Client: The target is a bacterial DNA (cytosine-5)-methyltransferase.

Target sequence: MTALGKVLRKRPTDAEKLLWKQLRLKQIEGFKFRRQQPIDNYIVDFVCFEKRIVIEVDGGQHATQSEDDIARDTYLRRQEFKVLRFWNNEVLQNINGVLEVIRESCLSPAP

Starting nanobody, numbered sequentially along the chain: DVQLVESGGGLVNPGGSLRLSCAASGRLFSFASFGWFRQAPGKEREFVVAIDRSGKTEDAVSLEGRFTISRDNAKNTVYLQINSLRPEDTAVYYCASVYTSGSVSYDDEIWYDYWGQGTLVTVSS

Consultant: All structures and binding effects discussed here are computed predictions, not experimental measurements.

Client: The first round is D113G, in the binder's CDR3. What happens?

Consultant: D113 forms a salt bridge with the target's R77 and rests against its K82. The mutant is predicted to bind far worse. No reliable pose emerges, which suggests the acid helps anchor the loop to this basic patch.

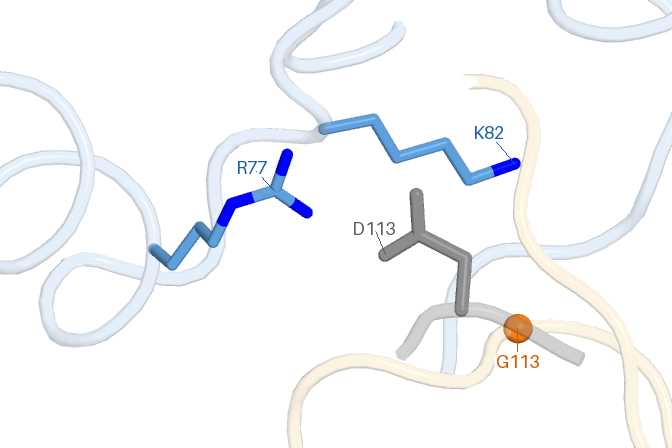
D113G near target R77 and K82, with the old side chain gray, the new one orange and target residues blue. Only one of the repeated predictions is pictured each time, with dashes for its possible hydrogen bonds; the text counts only contacts that most of the models share.

Client: What about D113Y, with a ring facing those same residues?

Consultant: Again, it is predicted to bind far worse. Tyrosine touches both and hydrogen-bonds to the target's R77 and V83 backbone, but the salt bridge goes, as do hydrogen bonds from binder Y99 and S101. Neutral contacts apparently cannot replace the charge.

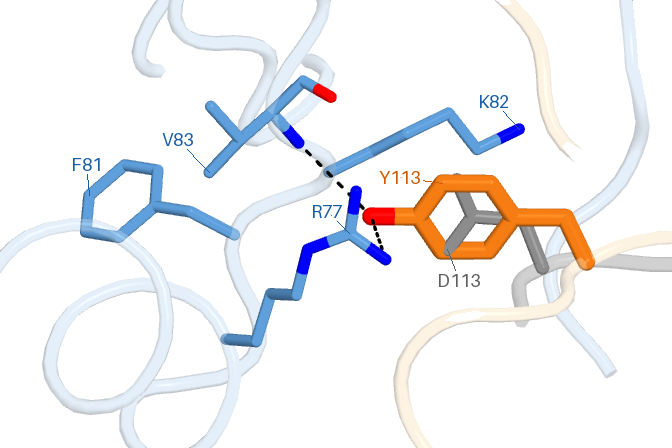
D113Y with target R77, F81, K82 and V83.

Client: And S103R, also in CDR3?

Consultant: The serine only grazes target Q65 and I70. With arginine the design is predicted to bind better, and it becomes the running best. The longer side chain lies against Q65, probably filling unused space, and binder V2 gains a backbone hydrogen bond to target E104.

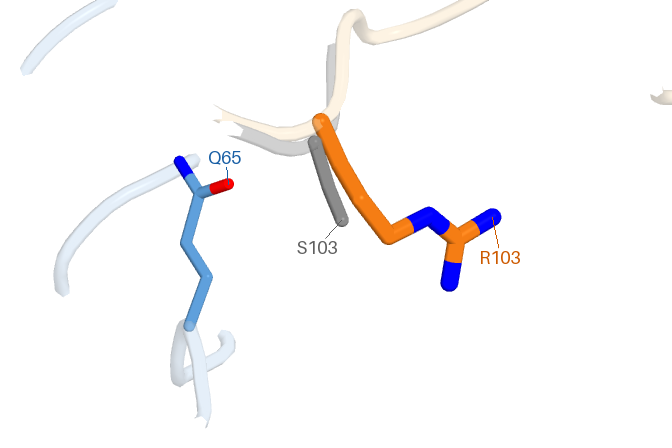
S103R with target Q65.

Client: Keeping R103, how does S101A fare?

Consultant: Binder S101 hydrogen-bonds to target D58, pairs backbone to backbone with R85, and packs against R85, F86 and W87. Predicted binding is about the same, so serine stays. Alanine retains the backbone pairing and both aromatic contacts, suggesting the bond to D58 is dispensable.

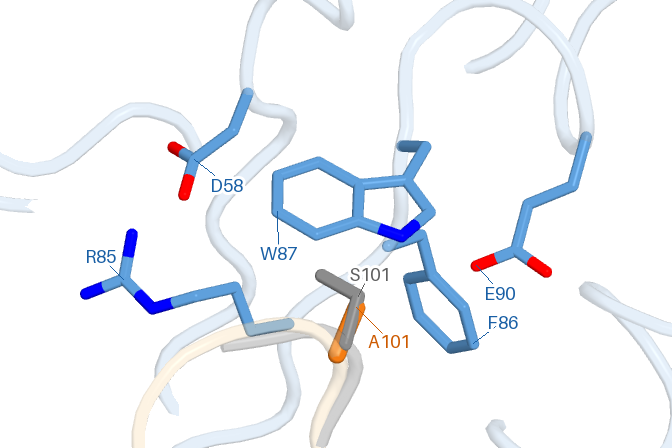
S101A with target D58, R85, F86, W87 and E90.

Client: What does I110G do?

Consultant: This CDR3 isoleucine leans on R77 and R78 in a target helix. The change is predicted to make the design bind far worse. Glycine makes only a backbone hydrogen bond to R77, and binder Y99 and S101 lose hydrogen bonds. Packing against the arginines' hydrocarbon stems likely steadies the loop.

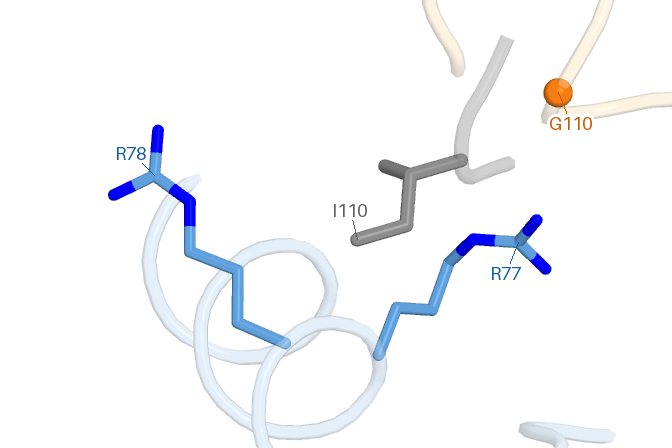
I110G with target R77 and R78.

Client: Over in CDR1, what about L28H?

Consultant: L28 sits against E100, V101 and E104 on another target helix. Predicted binding hardly changes, and the mutation is not kept. Histidine loses E104 but still covers the other two, so this spot seems to tolerate polarity.

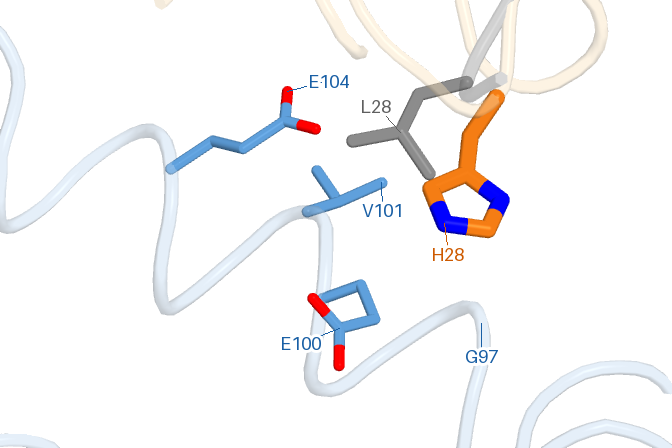
L28H with target G97, E100, V101 and E104.

Client: How about S101Y?

Consultant: That replaces the serine lying along the target's R85 to W87 strand, and it is predicted to bind far worse. Tyrosine hydrogen-bonds to D58 and W87, but the backbone pairing with R85 disappears. Its bulk probably pushes the main chains apart.

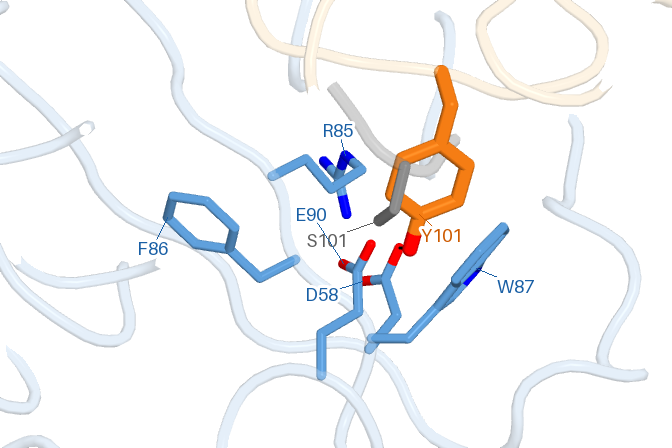
S101Y with target D58, R85, F86, W87 and E90.

Client: And I110L?

Consultant: Isoleucine's isomer takes its place against target R77 and R78, and the design is predicted to bind worse. Leucine touches the same residues, so the contacts don't explain it. Branching close to the backbone may matter.

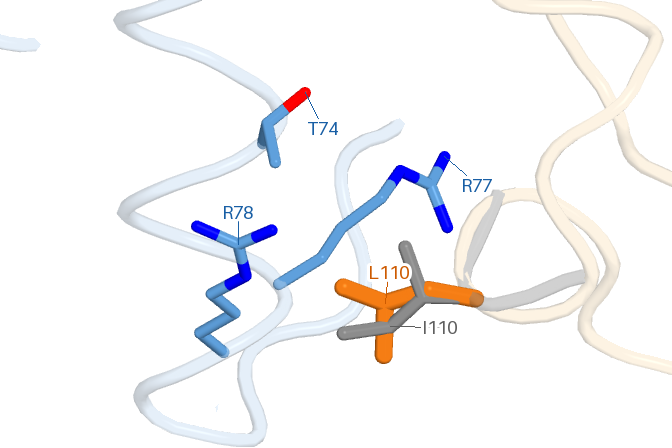
I110L with target T74, R77 and R78.

Client: What comes of S101W?

Consultant: In place of the serine paired with target R85, tryptophan is predicted to bind far worse. It reaches the target's D58, A63, R85 and W87, but gives up F86 and the backbone pairing. As with tyrosine, the ring seems too large.

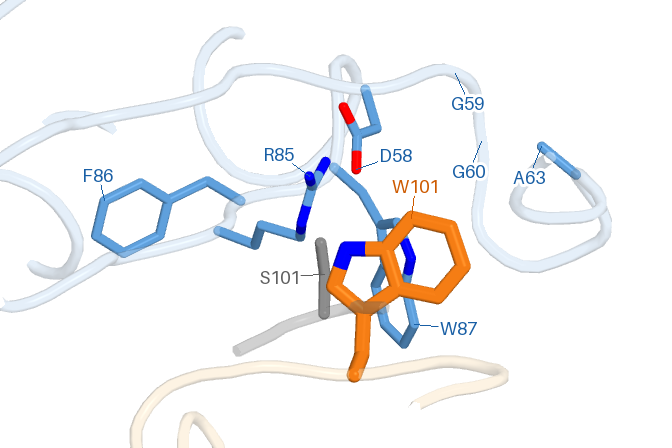
S101W with target D58, G59, G60, A63, R85, F86 and W87.

Client: And S101G?

Consultant: This removes the side chain that meets target D58, R85, F86 and W87. The result is predicted to bind worse. Glycine keeps its backbone bond to R85 but loses the packing, and binder Y99 loses its own bond to R85. A small side chain seems preferable to none.

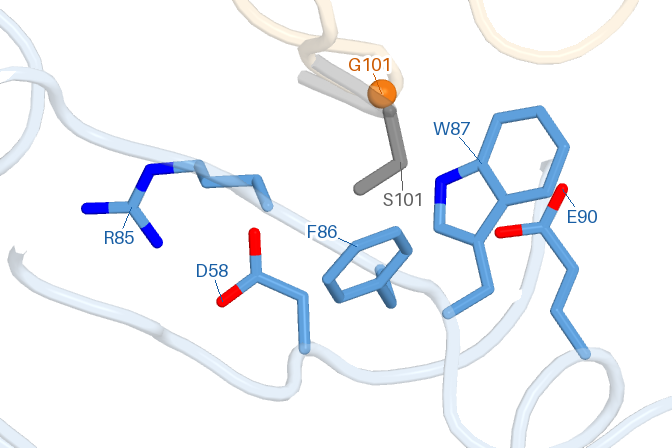
S101G with target D58, R85, F86, W87 and E90.

Client: What does L28T give?

Consultant: The leucine offers only packing to target E100, V101 and E104. Threonine is predicted to bind better and joins R103 in the running best. It keeps those contacts and adds a hydrogen bond to E104, although binder V2 loses its bond there. A methyl and a hydroxyl plausibly suit this partly greasy, partly acidic surface.

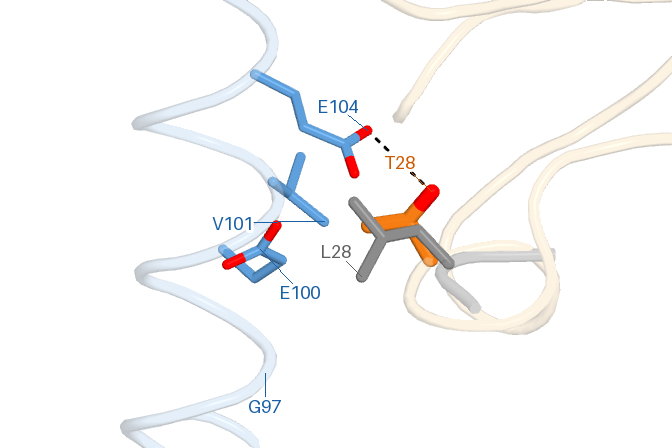
L28T with target G97, E100, V101 and E104.

Client: On that design, what about W111T in CDR3?

Consultant: W111 covers target I70, D73, T74 and R77, hydrogen-bonding to T74 and, through its backbone, to R77. The mutant is predicted to bind better, making it the new running best. T111 keeps only the backbone bond, but binder R103 gains a salt bridge with target D58, and binder G102 a backbone hydrogen bond to target R85. Shedding the ring may let the loop settle differently.

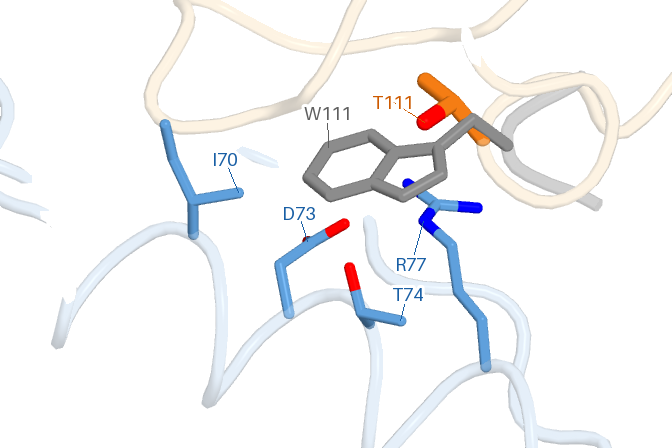
W111T with target I70, D73, T74 and R77.

Client: Next, Y99K?

Consultant: This CDR3 tyrosine packs against target L84 and V101, pairs with the R85 backbone and hydrogen-bonds to E104. Lysine is predicted to bind worse. It forms a salt bridge with E104 but leaves L84, and the bonds just gained by binder G102 and R103 vanish. The ring's hydrophobic cover probably outweighs the added charge pair.

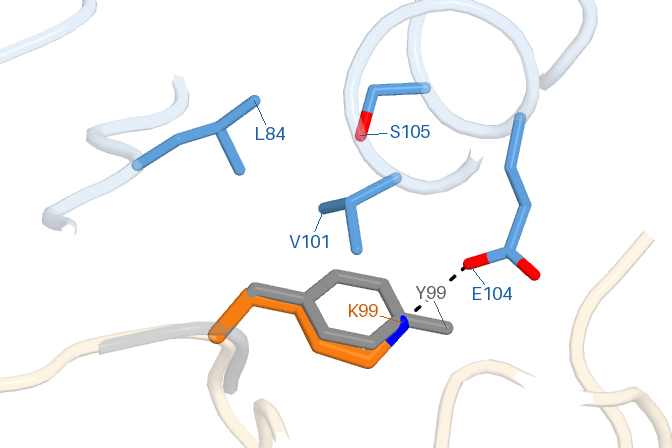
Y99K with target L84, V101, E104 and S105.

Client: What happens with T100R, next door?

Consultant: Binder T100 scarcely reaches target R85. With arginine, the design is predicted to bind far worse. It makes a salt bridge with target D73 and packs along V83 to R85, but lies near the positive R77 and R85, and binder S101 loses its backbone pairing. Repulsion and crowding are both plausible causes.

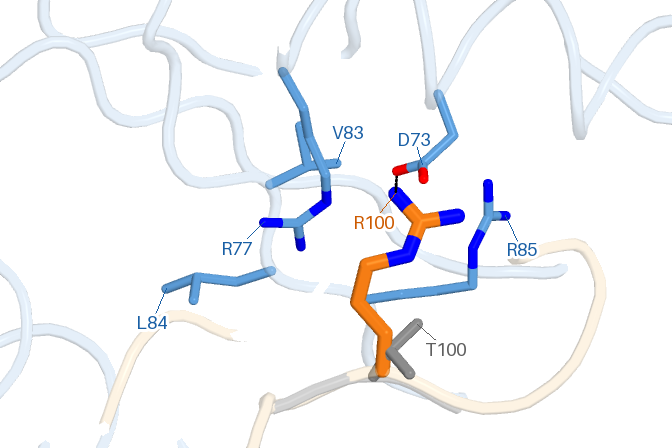
T100R with target D73, R77, V83, L84 and R85.

Client: And Y114W?

Consultant: Y114, late in CDR3, packs against and hydrogen-bonds to target K82. The prediction is essentially unchanged binding, so tyrosine stays. Tryptophan keeps the packing and trades the hydrogen bond for contact with target S105, perhaps an even exchange.

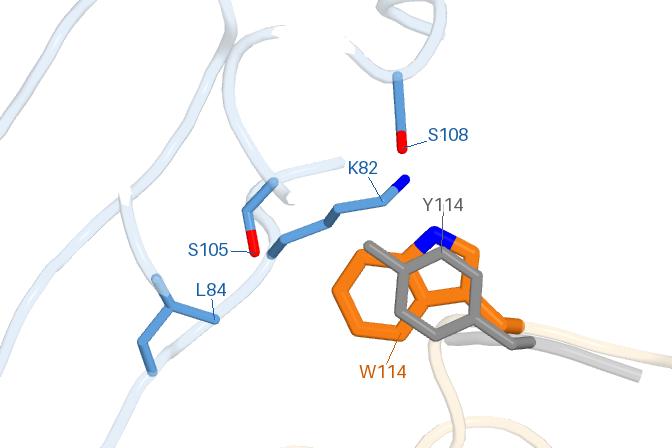
Y114W with target K82, L84, S105 and S108.

Client: How does I110V compare?

Consultant: It shortens the isoleucine resting on target R77 and R78. This is predicted to bind about as well as the running best, and is not adopted. Valine touches only R77, while binder D108 gains a salt bridge with R78 that may compensate. Valine also shares isoleucine's early branching, which leucine and glycine lack.

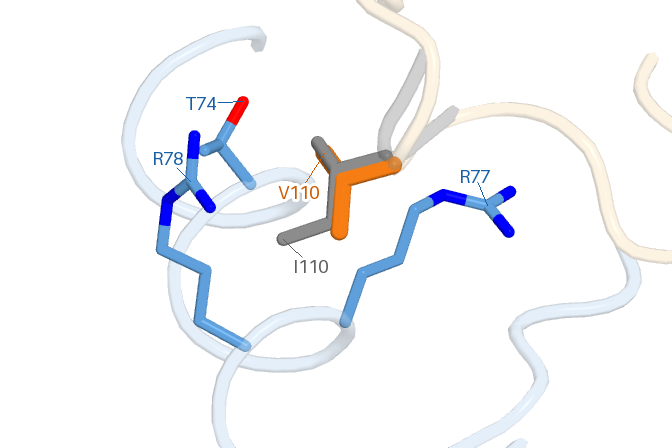
I110V with target T74, R77 and R78.

Client: What about S105G in the binder's CDR3?

Consultant: That serine just brushes target I70. Glycine is predicted to bind worse. Its own contact is similarly faint, but binder G102 loses its bond to target R85, and binder R103 its salt bridge with target D58. Extra flexibility may unsettle the loop.

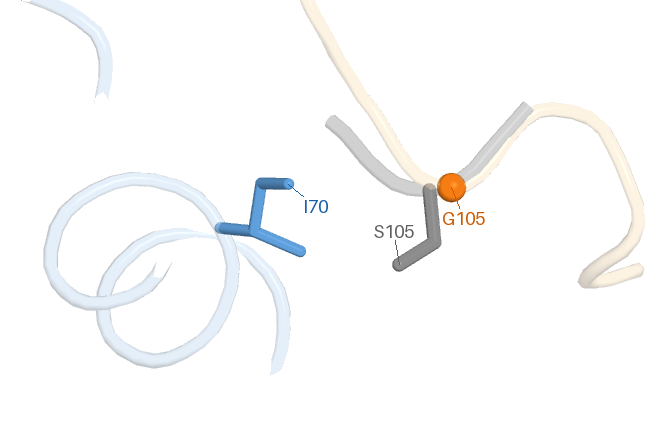
S105G with target I70.

Client: Which design is best overall?

Consultant: The one carrying L28T+S103R+W111T. It is predicted to bind far better than the start, with a confidently modelled interface.

Final sequence: DVQLVESGGGLVNPGGSLRLSCAASGRTFSFASFGWFRQAPGKEREFVVAIDRSGKTEDAVSLEGRFTISRDNAKNTVYLQINSLRPEDTAVYYCASVYTSGRVSYDDEITYDYWGQGTLVTVSS

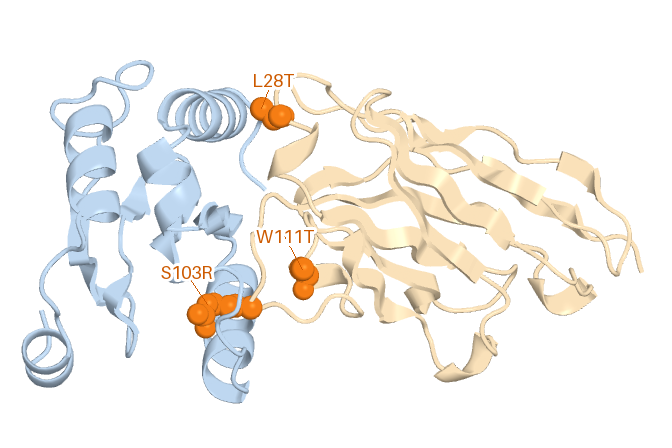
The final complex, with the target pale blue, the binder pale orange and side chains that differ from the start as orange spheres.

Client: So what does this target want from a binder?

Consultant: The predictions favor a CDR3 that pairs with the target's R85 backbone. Along that strand, they prefer tyrosine at binder position 99, covering target L84 and V101, and serine or alanine at 101. On the target's basic patch of R77, R78 and K82, they favor aspartate at binder 113, isoleucine or valine at 110, and tyrosine or tryptophan at 114.

Arginine suits binder 103, where it ends up pairing with target D58 and D69, and threonine is preferred to tryptophan at 111. In CDR1, threonine at 28 suits target E104. Binder R27 and R53 form salt bridges with target E100 and E90, respectively, and binder F31 covers target F86, V98 and V101, though no round varies these.

The predictions disfavor large rings at binder 101, lysine at 99, arginine at 100, leucine at 110, losing the acid at 113, and glycine at 101, 105 or 110. New contacts seem to be a poor trade when they cost the backbone pairing.